Biochemist: The target is a DUF551 domain-containing protein from Gammaproteobacteria: MWHSAETPPKGSIHLWTRDVITVTNHGNVYLLAYMHGENSGTWQRPEEFEPGEQVELWTEHPDKQKPKG

The starting binder is a nanobody: DVQLVESGGGLVQAGGSLRLSCAASGFTETSFLDYWGRQAPGKGREWVSGIITSSGSTAYASSVKGRFTISRDNAKNTLYLQMNNLKPEDTALYYCAKLFVTGGLELYWGQGTQVTVSS

Here is the predicted structure of the unmutated complex.
């Protein structure tokens, strides 16, 4: 269930993937997408990222985590 | 109220071992992800290890892989970090975190426990 940032979510070239739960090397957690390119791609990079902060790992967001009141 | 309390830190010589605990209370739901982070004095935070609560799947930062082991005791609602072969570079405030994904990402942090590794 854990995935390396180097094995990103599958998706179509030149489109953003689904959002996934990411953990950065700084211990921050974000809901981010990946954009595939022809040879490489990139993780979405929020403005809040610090210098040197990168996505390290990701996992699938569970689709249905709404508590019943 | 929700609370995360770390314990087990201390002063240890290089090559030694420590076991950290993170006791959780007040949470009404199960977290999605439990993890340990650390922050050395004057430096940024660093992710250390995590466990996905539903599957027990674990991951480690490369700097600690093979030396640290994360585990959970579901009955005690406690997260552990067994740290072996400690190095001076492991000196940091260690804190646990719980991530909940109901209604969005909700992240809770403990206050931390100090680990100091002397040469």
């Amino acid at each position: 269930m854990w995935h390396s940032a180097e094995t990103p979510p599958k998706g179509s070239i030149h489109l953003w993937t689904r959002d996934v739960i990411t953990v950065t090397n700084h211990g921050n957690v974000y809901l981010l997408a990946y954009m595939h390119g022809e040879n490489s791609g990139t993780w979405q990079r929020p403005e809040e990222f610090e210098p040197g902060e990168q996505v390290e790992l990701w996992t699938e967001h569970p689709d249905k985590q709404k508590p019943k009141g | 109220d929700v609370q995360l309390v770390e314990s087990g830190g201390g002063l240890v010589q290089a090559g030694g071992s420590l076991r950290l605990s993170c006791a959780a209370s007040g949470f009404t739901e199960t977290s999605f992800l439990d993890y340990w982070g650390r922050q050395a004095p004057g430096k940024g935070r660093e992710w250390v290890s995590g466990i996905i609560t539903s599957s027990g799947s674990t991951a480690y930062a490369s700097s600690v892989k093979g030396r640290f082991t994360i585990s959970r005791d579901n009955a005690k609602n406690t997260l552990y970090l067994q740290m072996n072969n400690l190095k001076p570079e492991d000196t940091a405030l260690y804190y646990c975190a719980k991530l909940f994904v109901t209604g969005g990402l909700e992240l809770y942090w403990g206050q931390g426990t100090q680990v100091t590794v002397s040469s």

How does it sit?

Structural biologist: Numbering each chain sequentially, binder L33 in CDR1 and I52, S57 and A59 in CDR2 surround target W2. Binder F32 rests on target I21, T59 and P62, CDR3 covers target I21 and V29 through L31, and framework W47 forms a backbone hydrogen bond with target N25. All structures and binding outcomes here are computed, not measured.

Biochemist: Will the target be bound less tightly after F to Y at position 32?

Structural biologist: No, about as tightly, by prediction. The ring keeps its contacts and adds a hydrogen bond to the target's E60 backbone, without evident benefit. The starting design remains the parent, the one we build on.

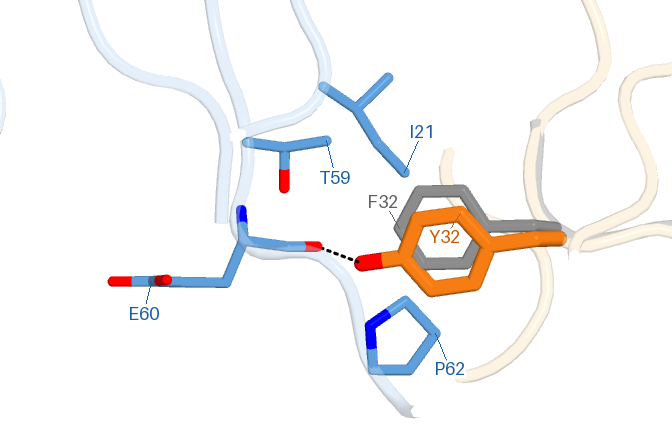
F to Y at position 32, old side chain gray and new orange, with target I21, T59, E60 and P62 in blue. Dashes in these pictures mark polar contacts in a single prediction; a bond that most other predictions lack is treated as absent in the text.

Biochemist: I to L at position 52 with S to D at 55: good idea or bad?

Structural biologist: Good; predicted affinity rises, and this mutant becomes the parent. Binder L52 still touches target M1, W2 and T59, while D55 gives a previously idle position a hydrogen bond to the target's M1 backbone. Either change could be responsible.

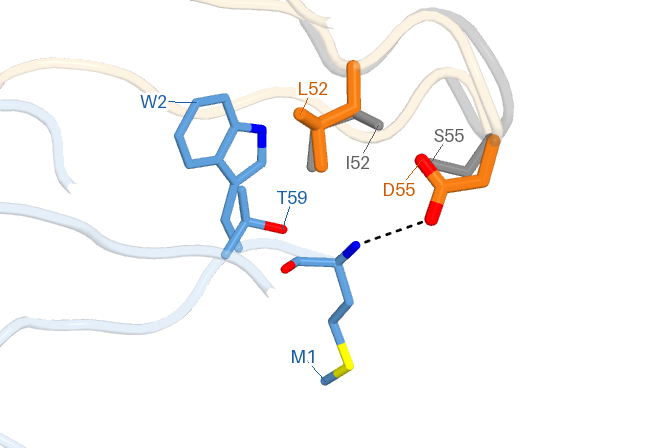
I to L at position 52 and S to D at 55, with target M1, W2 and T59.

Biochemist: On this parent, what does F to Y at position 32 do to the complex?

Structural biologist: Weakens it, in the model. Tyrosine again keeps the packing and bonds to the target's E60 backbone, so the contacts don't explain the drop.

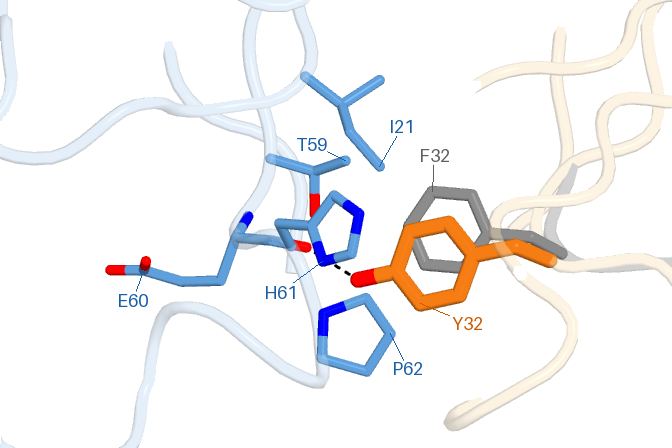
F to Y at position 32, with target I21, T59, E60, H61 and P62.

Biochemist: What is the impact of S to Q at position 57 with A to L at 59?

Structural biologist: Predicted binding strength falls sharply. Both larger side chains add contacts, but binder L52 leaves target T59 and binder D55 loses its bond to target M1. Crowding around target W2 may displace them.

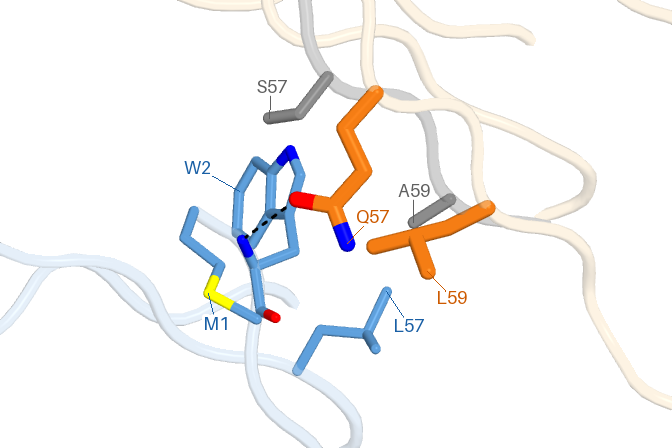
S to Q at position 57 and A to L at 59, with target M1, W2 and L57.

Biochemist: Is the binder improved by L to Y at position 33?

Structural biologist: It appears not; modelled binding worsens. Tyrosine reaches target V23 as well as W2, but binder S57 loses its backbone hydrogen bond to W2, which may outweigh the gain.

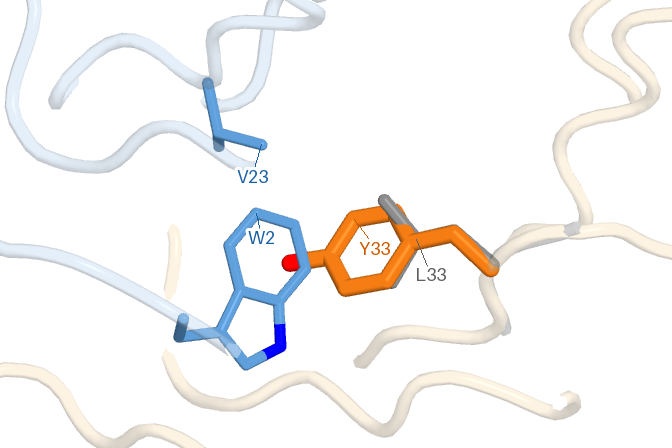
L to Y at position 33, with target W2 and V23.

Biochemist: Does the mutant with F to H at position 32 outperform the parent?

Structural biologist: No, it is predicted to underperform. Histidine bonds to the target's E60 backbone but gives up target T59. This largely nonpolar patch seems to prefer phenylalanine to a smaller, polar ring.

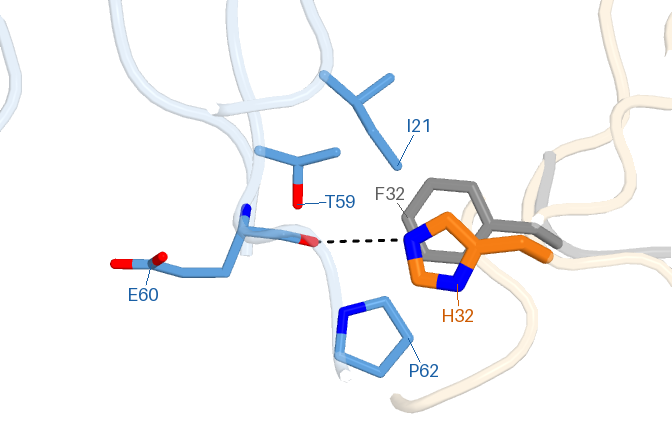
F to H at position 32, with target I21, T59, E60 and P62.

Biochemist: Will binding loosen after L to W at position 33 and T to D at 102?

Structural biologist: No, predicted binding is about equal, so the parent stays. Tryptophan extends from target W2 to I21, T22, V23, V29 and T59, hydrogen bonding to the last. However, binder D102 lies near target D63, and repulsion between these negative charges may cancel a gain.

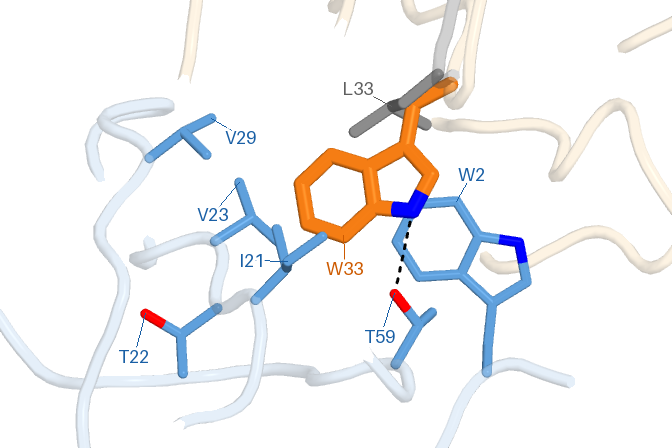
L to W at position 33, with target W2, I21, T22, V23, V29 and T59.

Biochemist: Y to Q at position 35: good idea or bad?

Structural biologist: Good; computed affinity rises, and the change is kept. Glutamine preserves the hydrogen bond to the target's G27 backbone while dropping the contact with V29, and binder L105 picks up target I21. A slimmer hydrogen bond donor may fit more easily here.

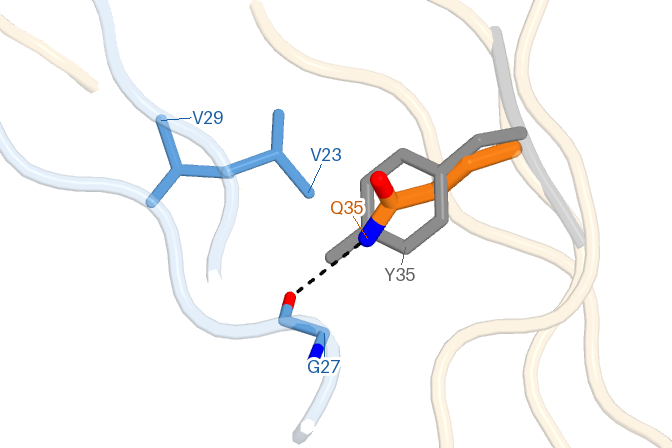
Y to Q at position 35, with target V23, G27 and V29.

Biochemist: What does G to V at position 50 do to the complex?

Structural biologist: Strengthens it, by prediction, giving a new parent. Glycine only grazes target W2, whereas valine sits against it, probably filling a gap beside the indole ring. Binder W47 also trades target V23 and G27 for E56.

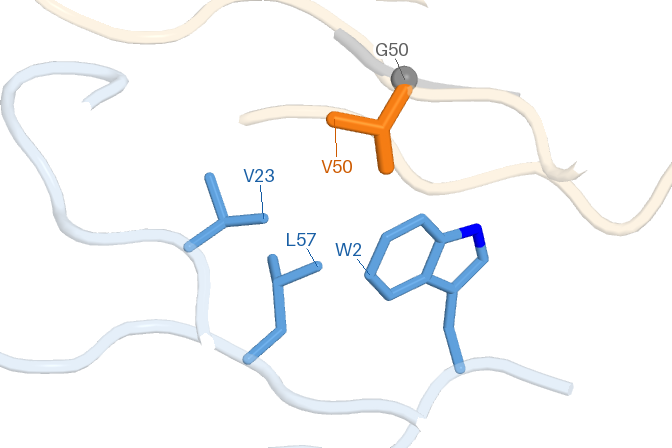
G to V at position 50, with target W2, V23 and L57.

Biochemist: What is the impact of L to M at position 33, S to G at 54 and S to D at 57?

Structural biologist: Predicted binding strength increases, and all three carry forward. Binder M33 stays on target W2, and position 54 still makes no lasting contact. Binder D57 retains its backbone bond to W2, adds a bond to W2's backbone, and nestles against target M1 and W2. That is suggestive, but no change is tested alone.

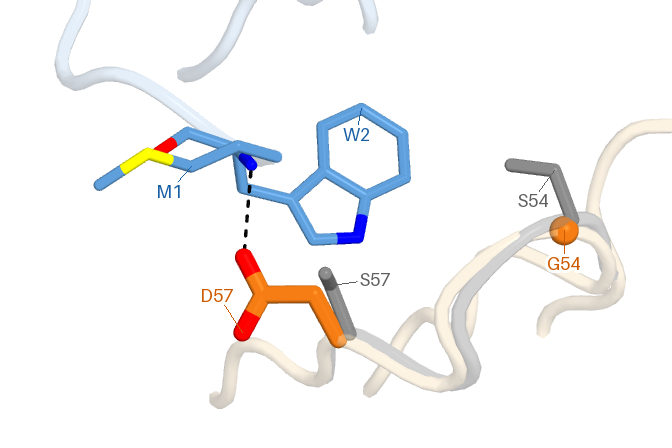
S to D at position 57 and S to G at 54, with target M1 and W2.

Biochemist: Is the binder improved by Q to T at position 35, V to F at 50 and L to Y at 107?

Structural biologist: It appears not; predicted binding is far worse. Threonine, presumably too short, loses target G27, and binder W47 loses its backbone bond to target N25. Binder F50 adds target V23 and binder Y107 keeps target V29, apparently without compensating.

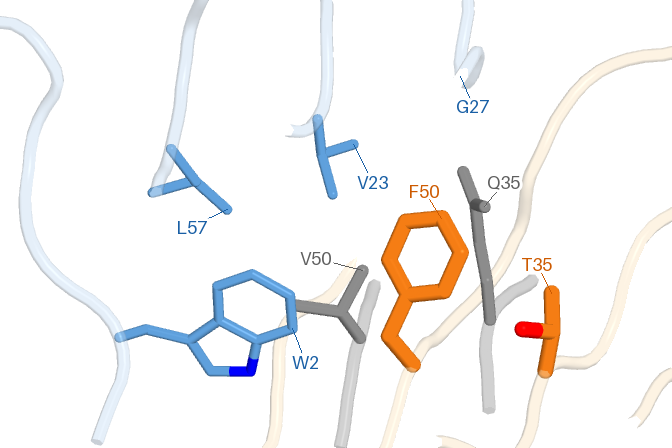
V to F at position 50 and Q to T at 35, with target W2, V23, G27 and L57.

Biochemist: Does F to R at position 32, with L to F at 52 and D to I at 57, outperform the parent?

Structural biologist: No, it falls far behind in the predictions. The replaced residues hold target M1, W2, I21, T59 and P62, but the mutant cannot be placed reliably, so there are no new contacts to interpret.

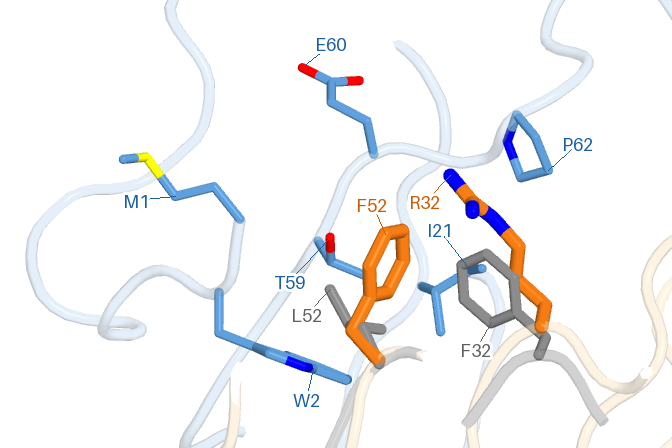
F to R at position 32 and L to F at 52, with target M1, W2, I21, T59, E60 and P62.

Biochemist: Will the target be held less tightly after F to D at position 32 and V to T at 101?

Structural biologist: Yes, that is the prediction. Aspartate loses target I21 and T59, and both new residues merely brush target P62, where their predecessors sit snugly. Polar groups probably cover this patch poorly.

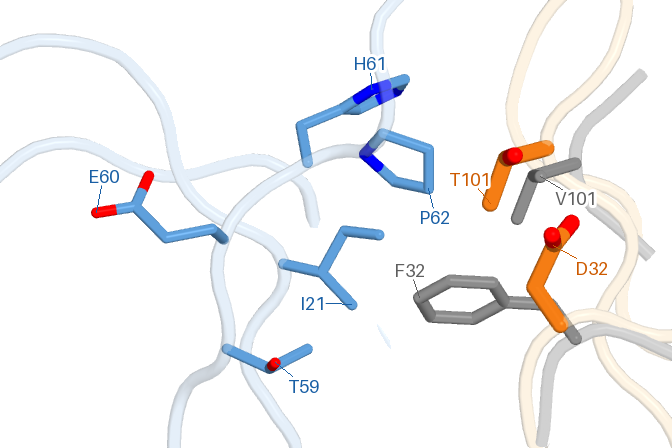
V to T at position 101 and F to D at 32, with target I21, T59, E60, H61 and P62.

Biochemist: V to D at position 50 with L to F at 107: good idea or bad?

Structural biologist: Bad; computed binding drops steeply. Aspartate still meets target W2, where burying a charge is likely costly, and phenylalanine nearly loses target V29. The binder shifts, breaking its backbone bonds to target N25 and W2.

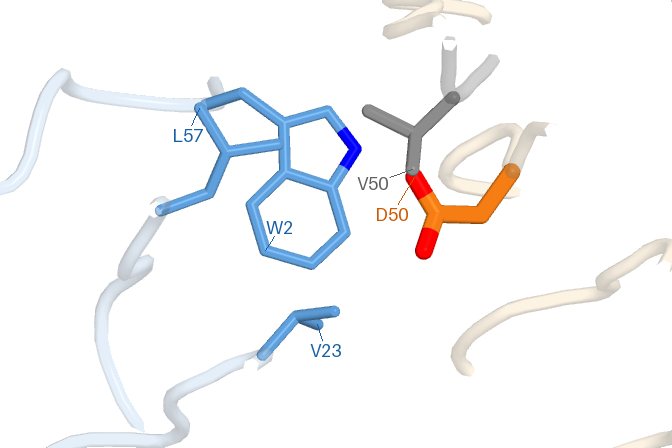
V to D at position 50, with target W2, V23 and L57.

Biochemist: What do D to R at position 57 and L to V at 107 do to the complex?

Structural biologist: Weaken it, in the model. Arginine loses aspartate's packing and extra hydrogen bond at target W2, and binder D55 releases target M1. The shorter valine scarcely reaches target V29, so both changes may contribute.

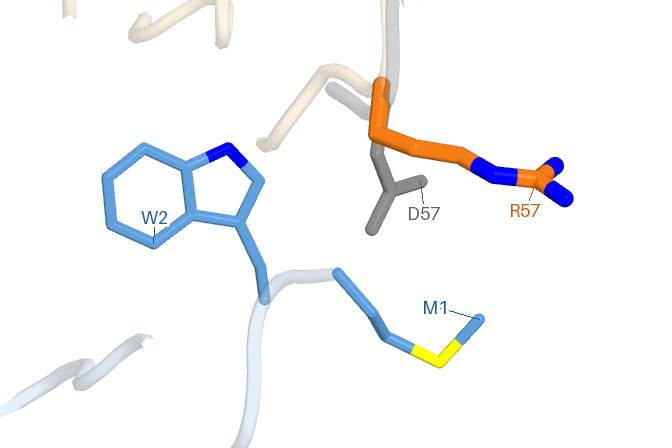
D to R at position 57, with target M1 and W2.

Biochemist: What is the impact of L to N at position 105?

Structural biologist: Predicted binding strength decreases. Leucine spans target I21, V29, Y30 and L31; asparagine exchanges all that for a hydrogen bond to target H61, apparently a poor substitute for hydrophobic burial.

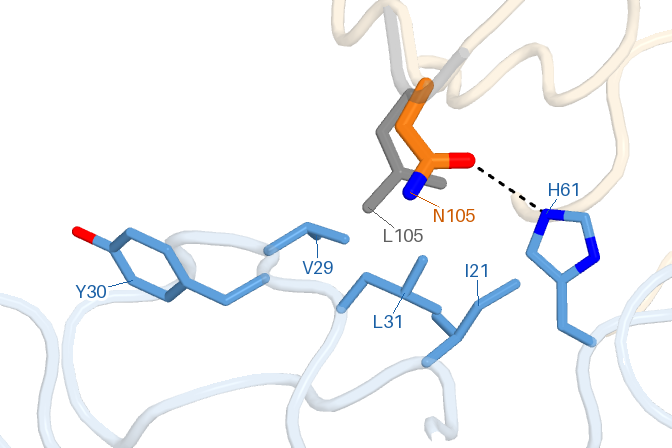
L to N at position 105, with target I21, V29, Y30, L31 and H61.

Biochemist: Is the binder improved by L to F at position 52 alone?

Structural biologist: It appears not; modelled binding worsens greatly. The ring still touches target M1, W2 and T59, but binder D55 and D57 both lose M1, and D57's backbone bond to W2 breaks. The extra bulk probably pries CDR2 away.

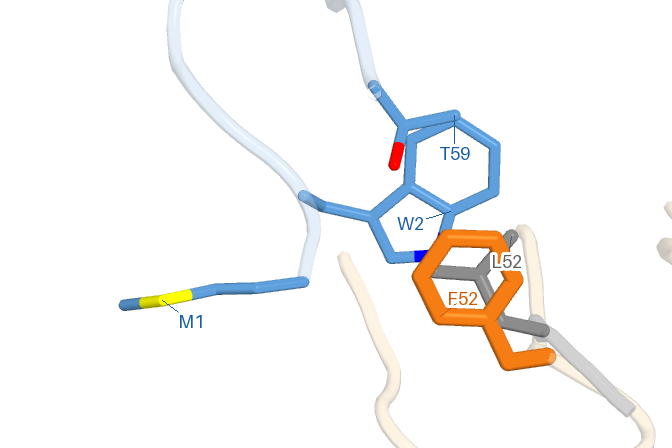
L to F at position 52, with target M1, W2 and T59.

Biochemist: Does the mutant with D to G at position 55 outperform the parent?

Structural biologist: No, they are predicted to perform alike, and the parent stays. The bond to the target's M1 backbone disappears, as does binder L52's contact with target T59, so both seem dispensable in this setting.

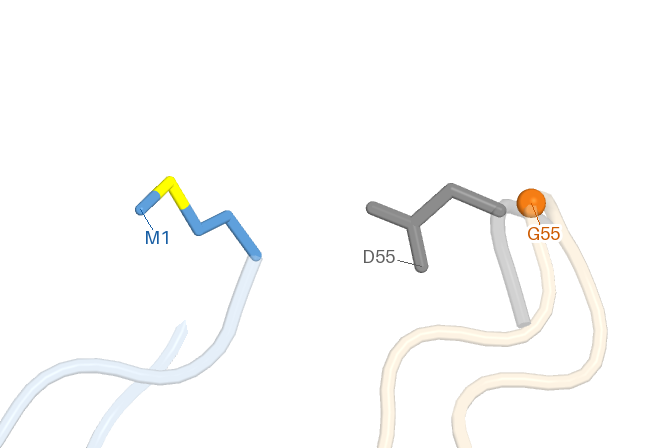
D to G at position 55, with target M1.

Biochemist: Will the target be bound less tightly after D to L at position 57?

Structural biologist: Yes, weaker binding is expected. Leucine keeps target M1 and the backbone bond to target W2, but loses the W2 packing and extra hydrogen bond, which a hydrocarbon side chain cannot supply. Binder L52, D55 and A59 also shed contacts, suggesting aspartate helps seat the loop.

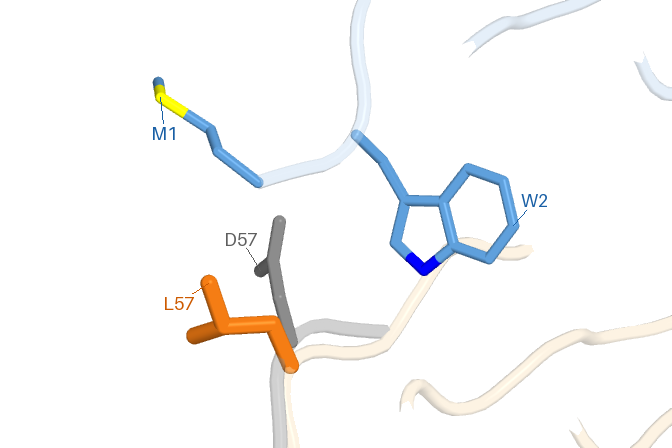
D to L at position 57, with target M1 and W2.

Biochemist: Which design is best overall?

Structural biologist: The one combining L to M at position 33, Y to Q at 35, G to V at 50, I to L at 52, S to G at 54, and S to D at both 55 and 57. It is predicted to bind far better than the start, with a confidently modelled interface.

Its sequence is: DVQLVESGGGLVQAGGSLRLSCAASGFTETSFMDQWGRQAPGKGREWVSVILTGDGDTAYASSVKGRFTISRDNAKNTLYLQMNNLKPEDTALYYCAKLFVTGGLELYWGQGTQVTVSS

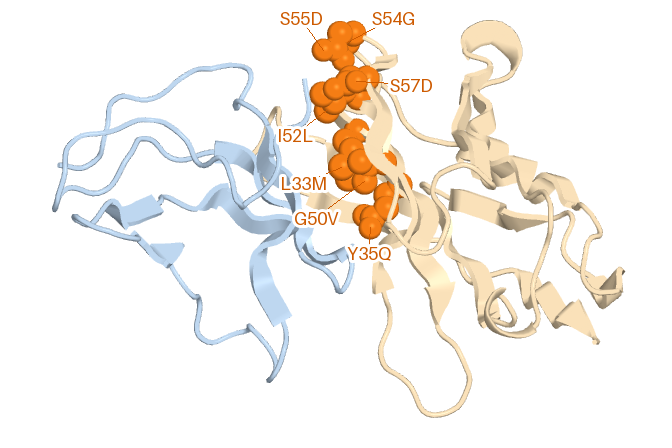
The final complex, target pale blue and binder pale orange, with side chains that differ from the start as orange spheres.

Biochemist: So what does this target want from a binder?

Structural biologist: The predictions favor enclosing target W2 with nonpolar side chains of modest size, binder M33, V50, L52 and A59, beside a hydrogen-bonding aspartate at 57. They favor hydrophobic cover over target I21, V29 and P62, notably from binder F32 and L105, along with glutamine at 35 reaching target G27 and an intact backbone bond from binder W47 to target N25. Binder position 55 looks more forgiving.

They argue against phenylalanine at 52, polar replacements at 32 or 105, and leucine at 57. Bulk at 50 or 59 and charge at 50 also look risky, though those come only alongside other changes. Above all, added contacts seem not to pay when they cost existing backbone hydrogen bonds.